The target is an MPN domain-containing protein from an unclassified member of the Acidobacteriota, and the sequence may be just one domain of it.

Target sequence: MLEAIAAHARRDSPQECCGLLIGSDTEVIEAVATANIAQDPRRRYEVAPAEHFAQIRRCRDERSPDGTPLRVMGVYHSHPHSDPVPSPTDLEQAFEEFLYLIAGPAEPPGAMTIRGYRLRAGAFEVVELMEASIDDR

Starting binder, a nanobody numbered sequentially along its chain: QVQLQESGGGLVQAGGSLRLSCVASGRSISNMAMVWFRQAPGKERKFVAAILGRATEAAESVKGRFTISRDNAKNTVHLQMNSLKPEDTAVYYCHSVLIPNDEEYWGKGTQVTVSS

Here is the predicted structure of the unmutated complex.
Amino acid sequence: MLEAIAAHARRDSPQECCGLLIGSDTEVIEAVATANIAQDPRRRYEVAPAEHFAQIRRCRDERSPDGTPLRVMGVYHSHPHSDPVPSPTDLEQAFEEFLYLIAGPAEPPGAMTIRGYRLRAGAFEVVELMEASIDDR
Amino acid sequence: QVQLQESGGGLVQAGGSLRLSCVASGRSISNMAMVWFRQAPGKERKFVAAILGRATEAAESVKGRFTISRDNAKNTVHLQMNSLKPEDTAVYYCHSVLIPNDEEYWGKGTQVTVSS
């Protein structure tokens, strides 16, 4: 999942990419790429409300592999030219309780790294990212 | 629970303007997708406009004439309707989806009538 986000970020650079995170409170099972409809996509991202609603509706019809309900539980986007740290604009746009993944430049040049955040009490808190193996059965 | 109350409907002449309001109670609208739908007599309910975070969308039939906005401090979403046409006549419904748990809520609707 994180590799797919990094690939999306590299492909769309120098524009910000964006997409939706599908899963539960504790686990992301899918990243869905969405078009960035911002007027200045080199500096901002916006997910179209229609794409977001489509995923909400899809999640009502689907379940995770263990039968738990799925939901849109987060958003990812990229910072093609700056660190993967939330901007003031990111803070203004954030929903409480959503997971926010930000892909940004890393070493060596051309590499991407991904950081996770949640909005709590008006500020982003760092979230440790763990990727579970699908094959661990 | 979330309750939604629409206001601002009424009778207006073609070319006129109205501003609809939808006040939410129970939860902050900052955690909601907020949508306006409308239903003309004898027809199906149709999407008008949505706001989610800072992103907005409007149906093609109202683009450039209707603007959706929100005031988080007043827990209110607005639909500014300009250049109204008789075909805009409908009951306008406020709809919300609570983020992240996806519960849906509907208002009772407010009538908008545009006379020629």

The site includes the target's helical residues P49, A50, H52, F53, I56, R57 and R60, strand residues R71 and F98, and loop residues I37, E46, V47, A48 and F95. All structures and binding effects here are model predictions, and experiments might show otherwise.

Swaps are always in the binder. Each trial is compared with the reference, the best design so far, which is initially the starting nanobody.

What does N31G/I99V do in the first trial?

Result: It comes out behind in the prediction and is dropped. The binder's I99, in CDR3, lies against target F95 and F98, while its N31, in CDR1, only grazes target F95 and E96. The variant has no reliable pose. Valine may be too short for the aromatic pair, though glycine could also loosen CDR1.

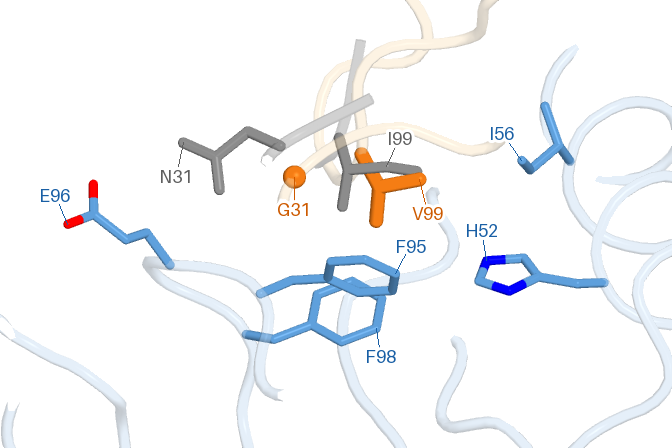
I99V and N31G near target H52, F95, E96 and F98, with old side chains gray, new ones orange and target residues blue. Each close-up shows one of several predicted models, with close polar atoms joined by dashes; the discussion ignores those that don't recur across predictions.

How does L52D/E104Y fare?

Result: The pair is predicted to destabilize the complex, so the reference stays. Binder L52, in CDR2, rests on target P49, H52 and F95, and binder E104, in CDR3, forms a salt bridge with target R60. The new pose is uncertain. Either putting a charge on a largely nonpolar patch or losing the bridge could be responsible.

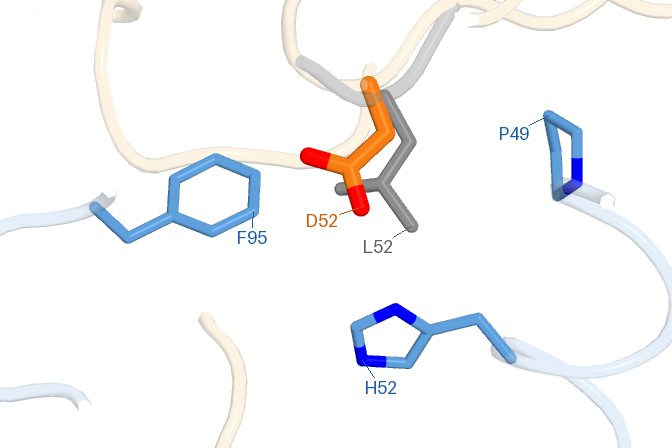
L52D laid onto the reference pose, beside target P49, H52 and F95.

What happens with L52P/G53E in CDR2?

Result: This variant is inferior by the score and is set aside. It gives up the same leucine contacts and replaces a glycine that brushes target F95. The model cannot place it with confidence. Proline restricts the backbone and glutamate adds bulk and charge, so either might disturb the loop.

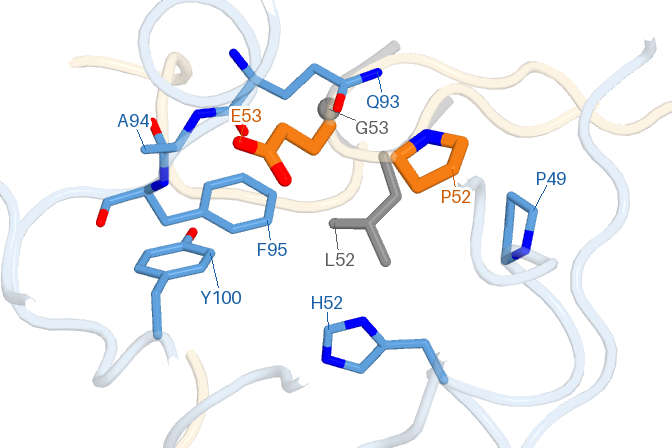
L52P and G53E laid onto the reference pose, near target P49, H52, Q93 and F95.

How does R54K/P100T compare?

Result: It falls behind in the prediction and is not kept. Binder R54, in CDR2, pairs with target E92 and touches Q93, while binder P100, in CDR3, sits on target E97 and F98. No dependable pose emerges. Lysine keeps the charge but lacks arginine's broad hydrogen-bonding tip, and threonine frees the backbone, so the cause is open.

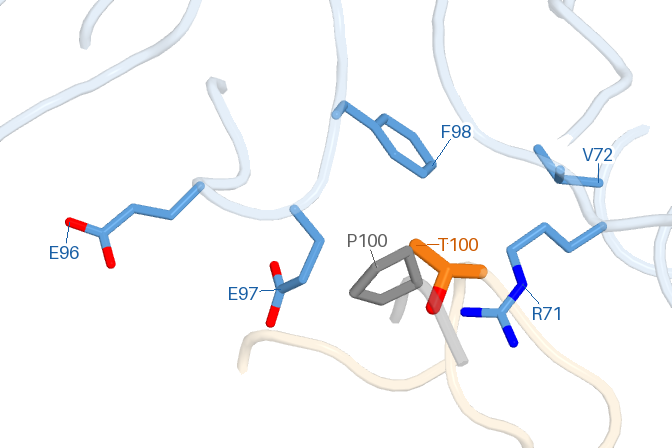
P100T with target R71, E96, E97 and F98.

What about E57K/D102Y?

Result: The prediction puts it behind, leaving the reference unchanged. Binder E57, in CDR2, lies along target A48, P49 and A50 and hydrogen-bonds to the backbone of that A50. Binder D102, in CDR3, touches target I56, and its backbone bonds to target R60. Both acids go at once, and without a trustworthy pose their effects cannot be separated.

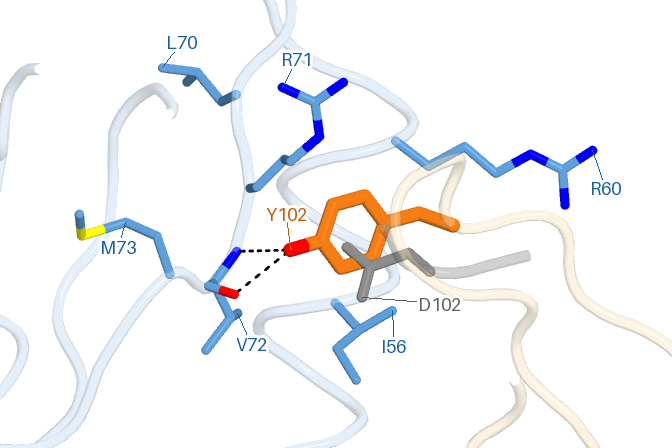
D102Y with target I56, R60, R71 and V72.

Where does A33T/R54S land?

Result: It is inferior by the score and is discarded. Binder A33, in CDR1, meets the ring of target F53, and threonine brings a branched, polar group to that spot. Serine cannot replace the salt bridge from binder R54 to target E92. Either might matter, but the pose is too uncertain to tell.

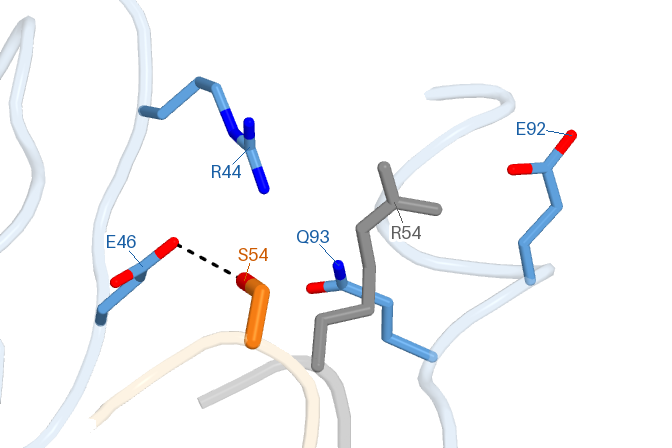
R54S with target R44, E46, E92 and Q93.

What is the effect of L52H/G53N?

Result: These swaps are predicted to destabilize the complex and are left out. Again there is no convincing pose. Aspartate, proline and histidine at binder position 52 have all accompanied losses, suggesting that leucine suits the patch of target P49, H52 and F95, although each came with a second swap.

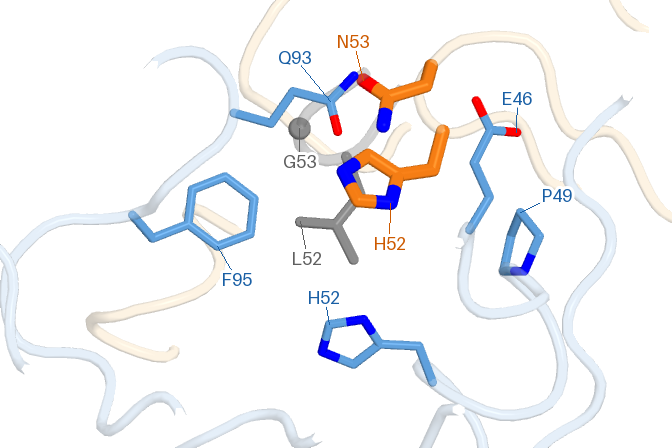
L52H and G53N laid onto the reference pose, near target E46, P49, H52 and F95.

How does T56W/N101I do?

Result: It comes out about level in the prediction, and the reference stands. Binder T56, in CDR2, grazes target P49, and tryptophan only grazes target I37 and P49. In CDR3, isoleucine loses the faint touch of binder N101 on target R71, while binder A55 gains contact with target E46. Both swapped positions seem too peripheral for greasy bulk to help.

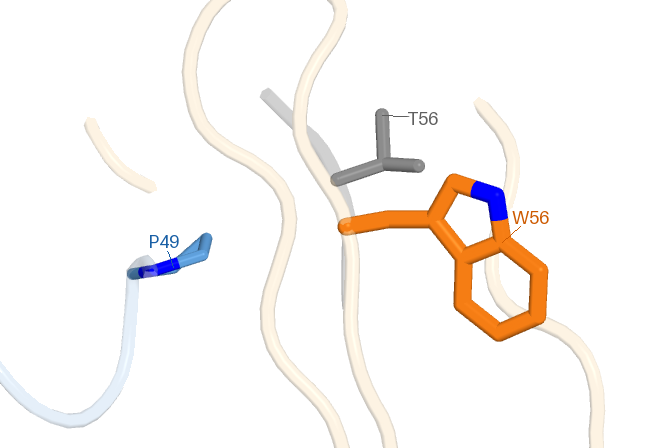
T56W beside target P49.

What follows from A33L/A55P?

Result: The pair comes out ahead in the prediction and becomes the reference. Binder L33 keeps alanine's contact with target F53, and the binder's framework F37 and CDR3 H95 now meet that ring too. In CDR2, binder P55 touches target E46 as well as P49, though binder L52 loses P49. Fuller enclosure of the ring and a stiffer CDR2 are both plausible reasons.

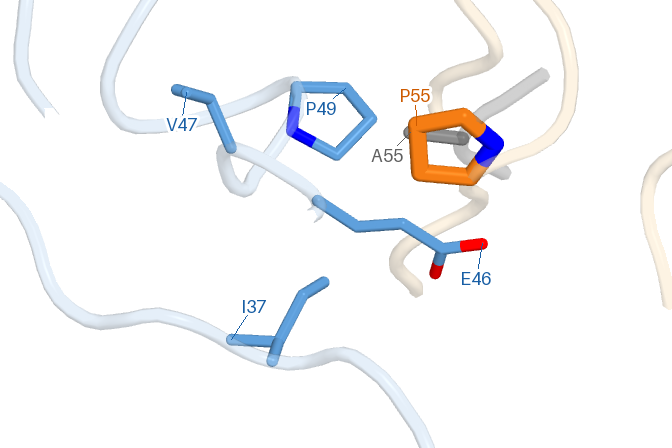
A55P with target I37, E46, V47 and P49.

How does S30I/P55Y compare with this reference?

Result: It is far inferior by the score and is dropped. Binder S30, in CDR1, hardly reaches target F95, whereas binder P55 fits against target E46 and P49. The variant cannot be placed reliably. Tyrosine may be too large for proline's spot, although the isoleucine could share the blame.

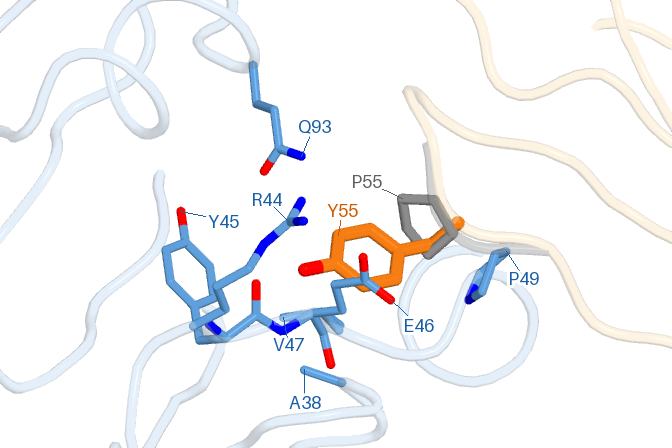
P55Y laid onto the reference pose, near target R44, E46, V47 and P49.

What does L33V/I99T bring?

Result: It is predicted to destabilize the complex greatly, so the reference holds. Binder L33 contacts target F53, and binder I99 contacts target F95 and F98. Both replacements are shorter, and threonine is also polar. The pose is uncertain, but poorer coverage of these aromatic rings would fit the earlier losses involving A33T and I99V.

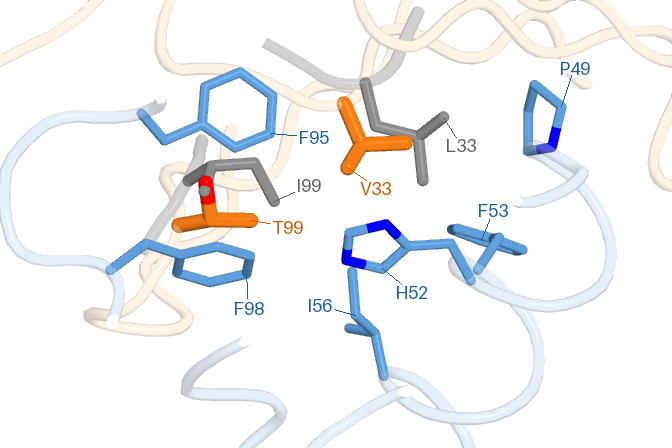
I99T and L33V with target H52, F53, F95 and F98.

What happens with V97T/P100E in CDR3?

Result: This variant is superior by the score, and both swaps carry forward. Binder V97 touches target F53 and I56, while threonine keeps only I56. Binder position 100 trades proline's contact with target F98 for a glutamate against target E97, bringing like charges close. These contacts do not explain the gain.

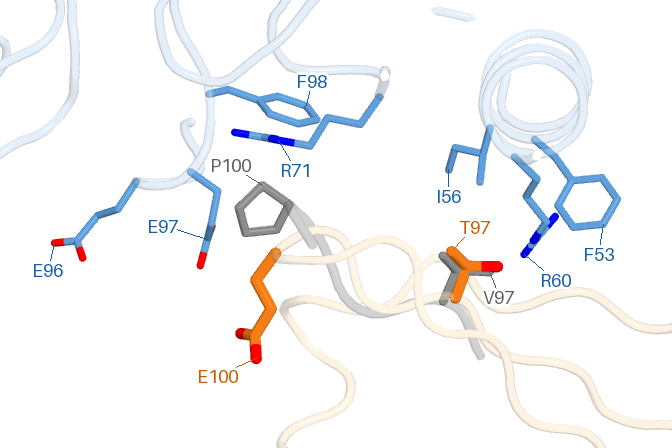
P100E and V97T with target F53, I56, E97 and F98.

How does P55K/D102I fare?

Result: It lands far behind in the prediction and is not kept. A flexible, charged lysine replaces binder P55 against target E46 and P49, and isoleucine replaces binder D102 beside target I56. No credible pose results. Both replacements of this proline accompany large losses, hinting that its compact ring matters, though neither is tested alone.

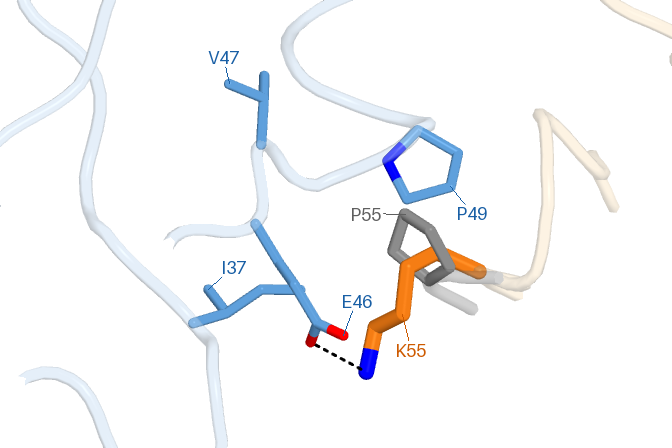
P55K with target I37, E46, V47 and P49.

What about E57D/D102Y?

Result: The score is essentially unchanged, so the reference remains. Binder D57 touches target A48, P49 and A50 but lacks glutamate's hydrogen bond to the target backbone. Binder Y102 keeps target I56, adds R71 and bonds to the backbone of V72, while binder E100 leaves target E97. Gains and losses may cancel. Since tyrosine can fit here, the earlier E57K/D102Y loss may owe more to lysine, though the reference has changed since.

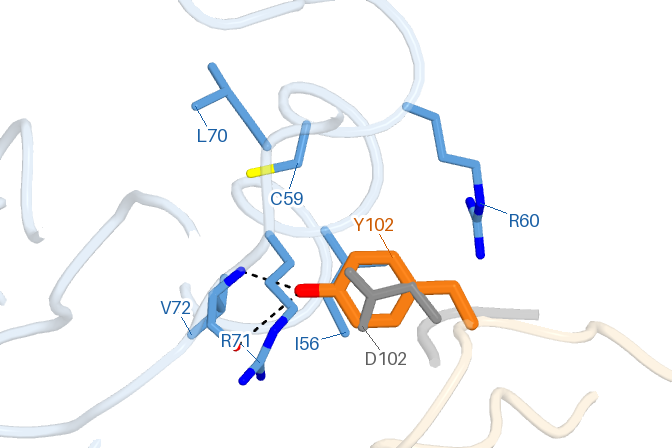
D102Y with target I56, R60, R71 and V72.

What does E57S/I99M do?

Result: It is predicted to stabilize the complex greatly and becomes the reference. Binder S57 keeps glutamate's contact and backbone hydrogen bond with target A50, but lets go of P49. Binder M99 retains isoleucine's contacts with target F95 and F98, adds H52, and bonds through its backbone to target R71.

Elsewhere, binder L52 regains target P49, binder D102 gains contact and a salt bridge with target R71, and binder E100 moves away from the like-charged target E97. Methionine's flexible reach may seat CDR3 better, but the credit belongs to the pair.

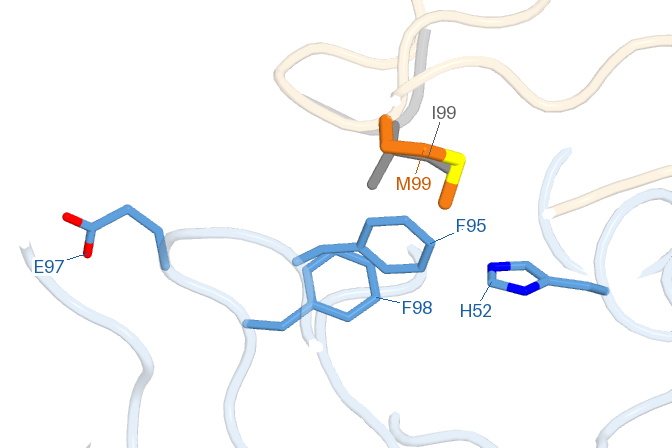
I99M with target H52, F95, E97 and F98.

Where does I51L/D102A land?

Result: It comes out behind in the prediction and is discarded. Binder I51, in CDR2, grazes target P49, whereas leucine meets target Q93. Binder A102 touches target R60 but loses aspartate's backbone bond to it and the salt bridge with R71.

The pose also shifts. Binder L33 moves from target H52 to F95, binder F47 moves from target A50 to P49, and binder L52 gains target F53 as binder F37 loses it. The lost polar links may contribute, but so may the leucine.

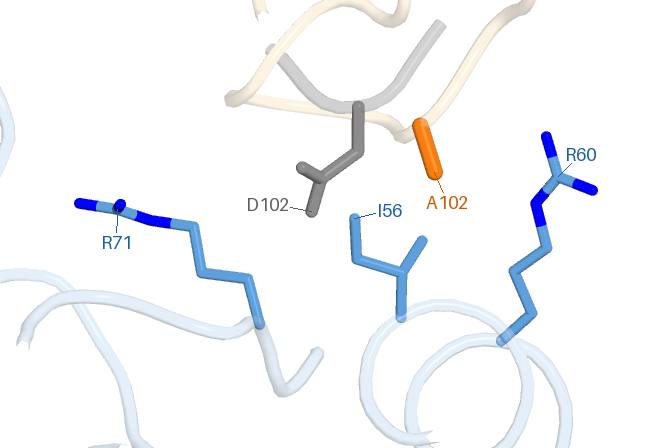
D102A with target I56, R60 and R71.

The best design overall carries A33L/A55P/E57S/V97T/I99M/P100E. It is far superior to the start by the score, and its interface is predicted with confidence.

Final sequence: QVQLQESGGGLVQAGGSLRLSCVASGRSISNMLMVWFRQAPGKERKFVAAILGRPTSAAESVKGRFTISRDNAKNTVHLQMNSLKPEDTAVYYCHSTLMENDEEYWGKGTQVTVSS

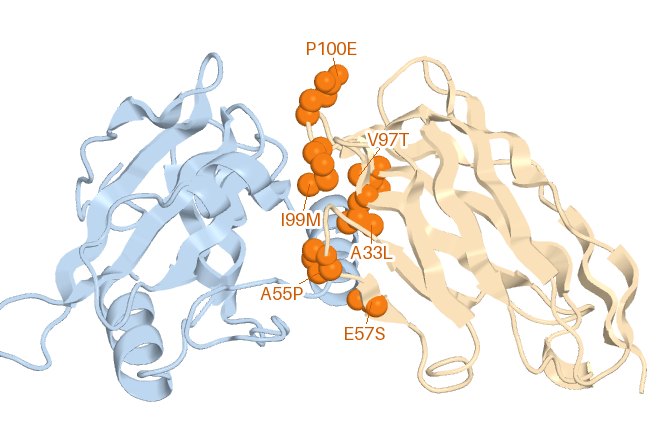
The whole final complex, with the target pale blue, the binder pale orange and side chains that differ from the start as orange spheres.

What does this target want from a binder? Because every trial pairs two swaps, preferences at single positions are inferences. The predictions favor nonpolar cover for the target's rings. Binder L33, V35, F37 and H95 surround target F53, binder L52 spans target P49, H52 and F95, and a long, flexible M99 reaches target H52, F95 and F98.

Near the start of the target helix, they favor compact side chains: binder P55 against target E46 and P49, and binder S57 bonding to the backbone of target A50. Around this core they favor complementary charges. Binder R54 ends up paired with target E46, binder D102 with target R71, and binder E104 with target R57 and R60.

On the binder, the predictions argue against short, branched residues at 33 and 99, polar residues or proline at 52, large side chains at 55 and lysine at 57. They advise caution in replacing R54, E104 or D102, although tyrosine can be tolerated at 102, and show no benefit from greasy bulk at 56 and 101.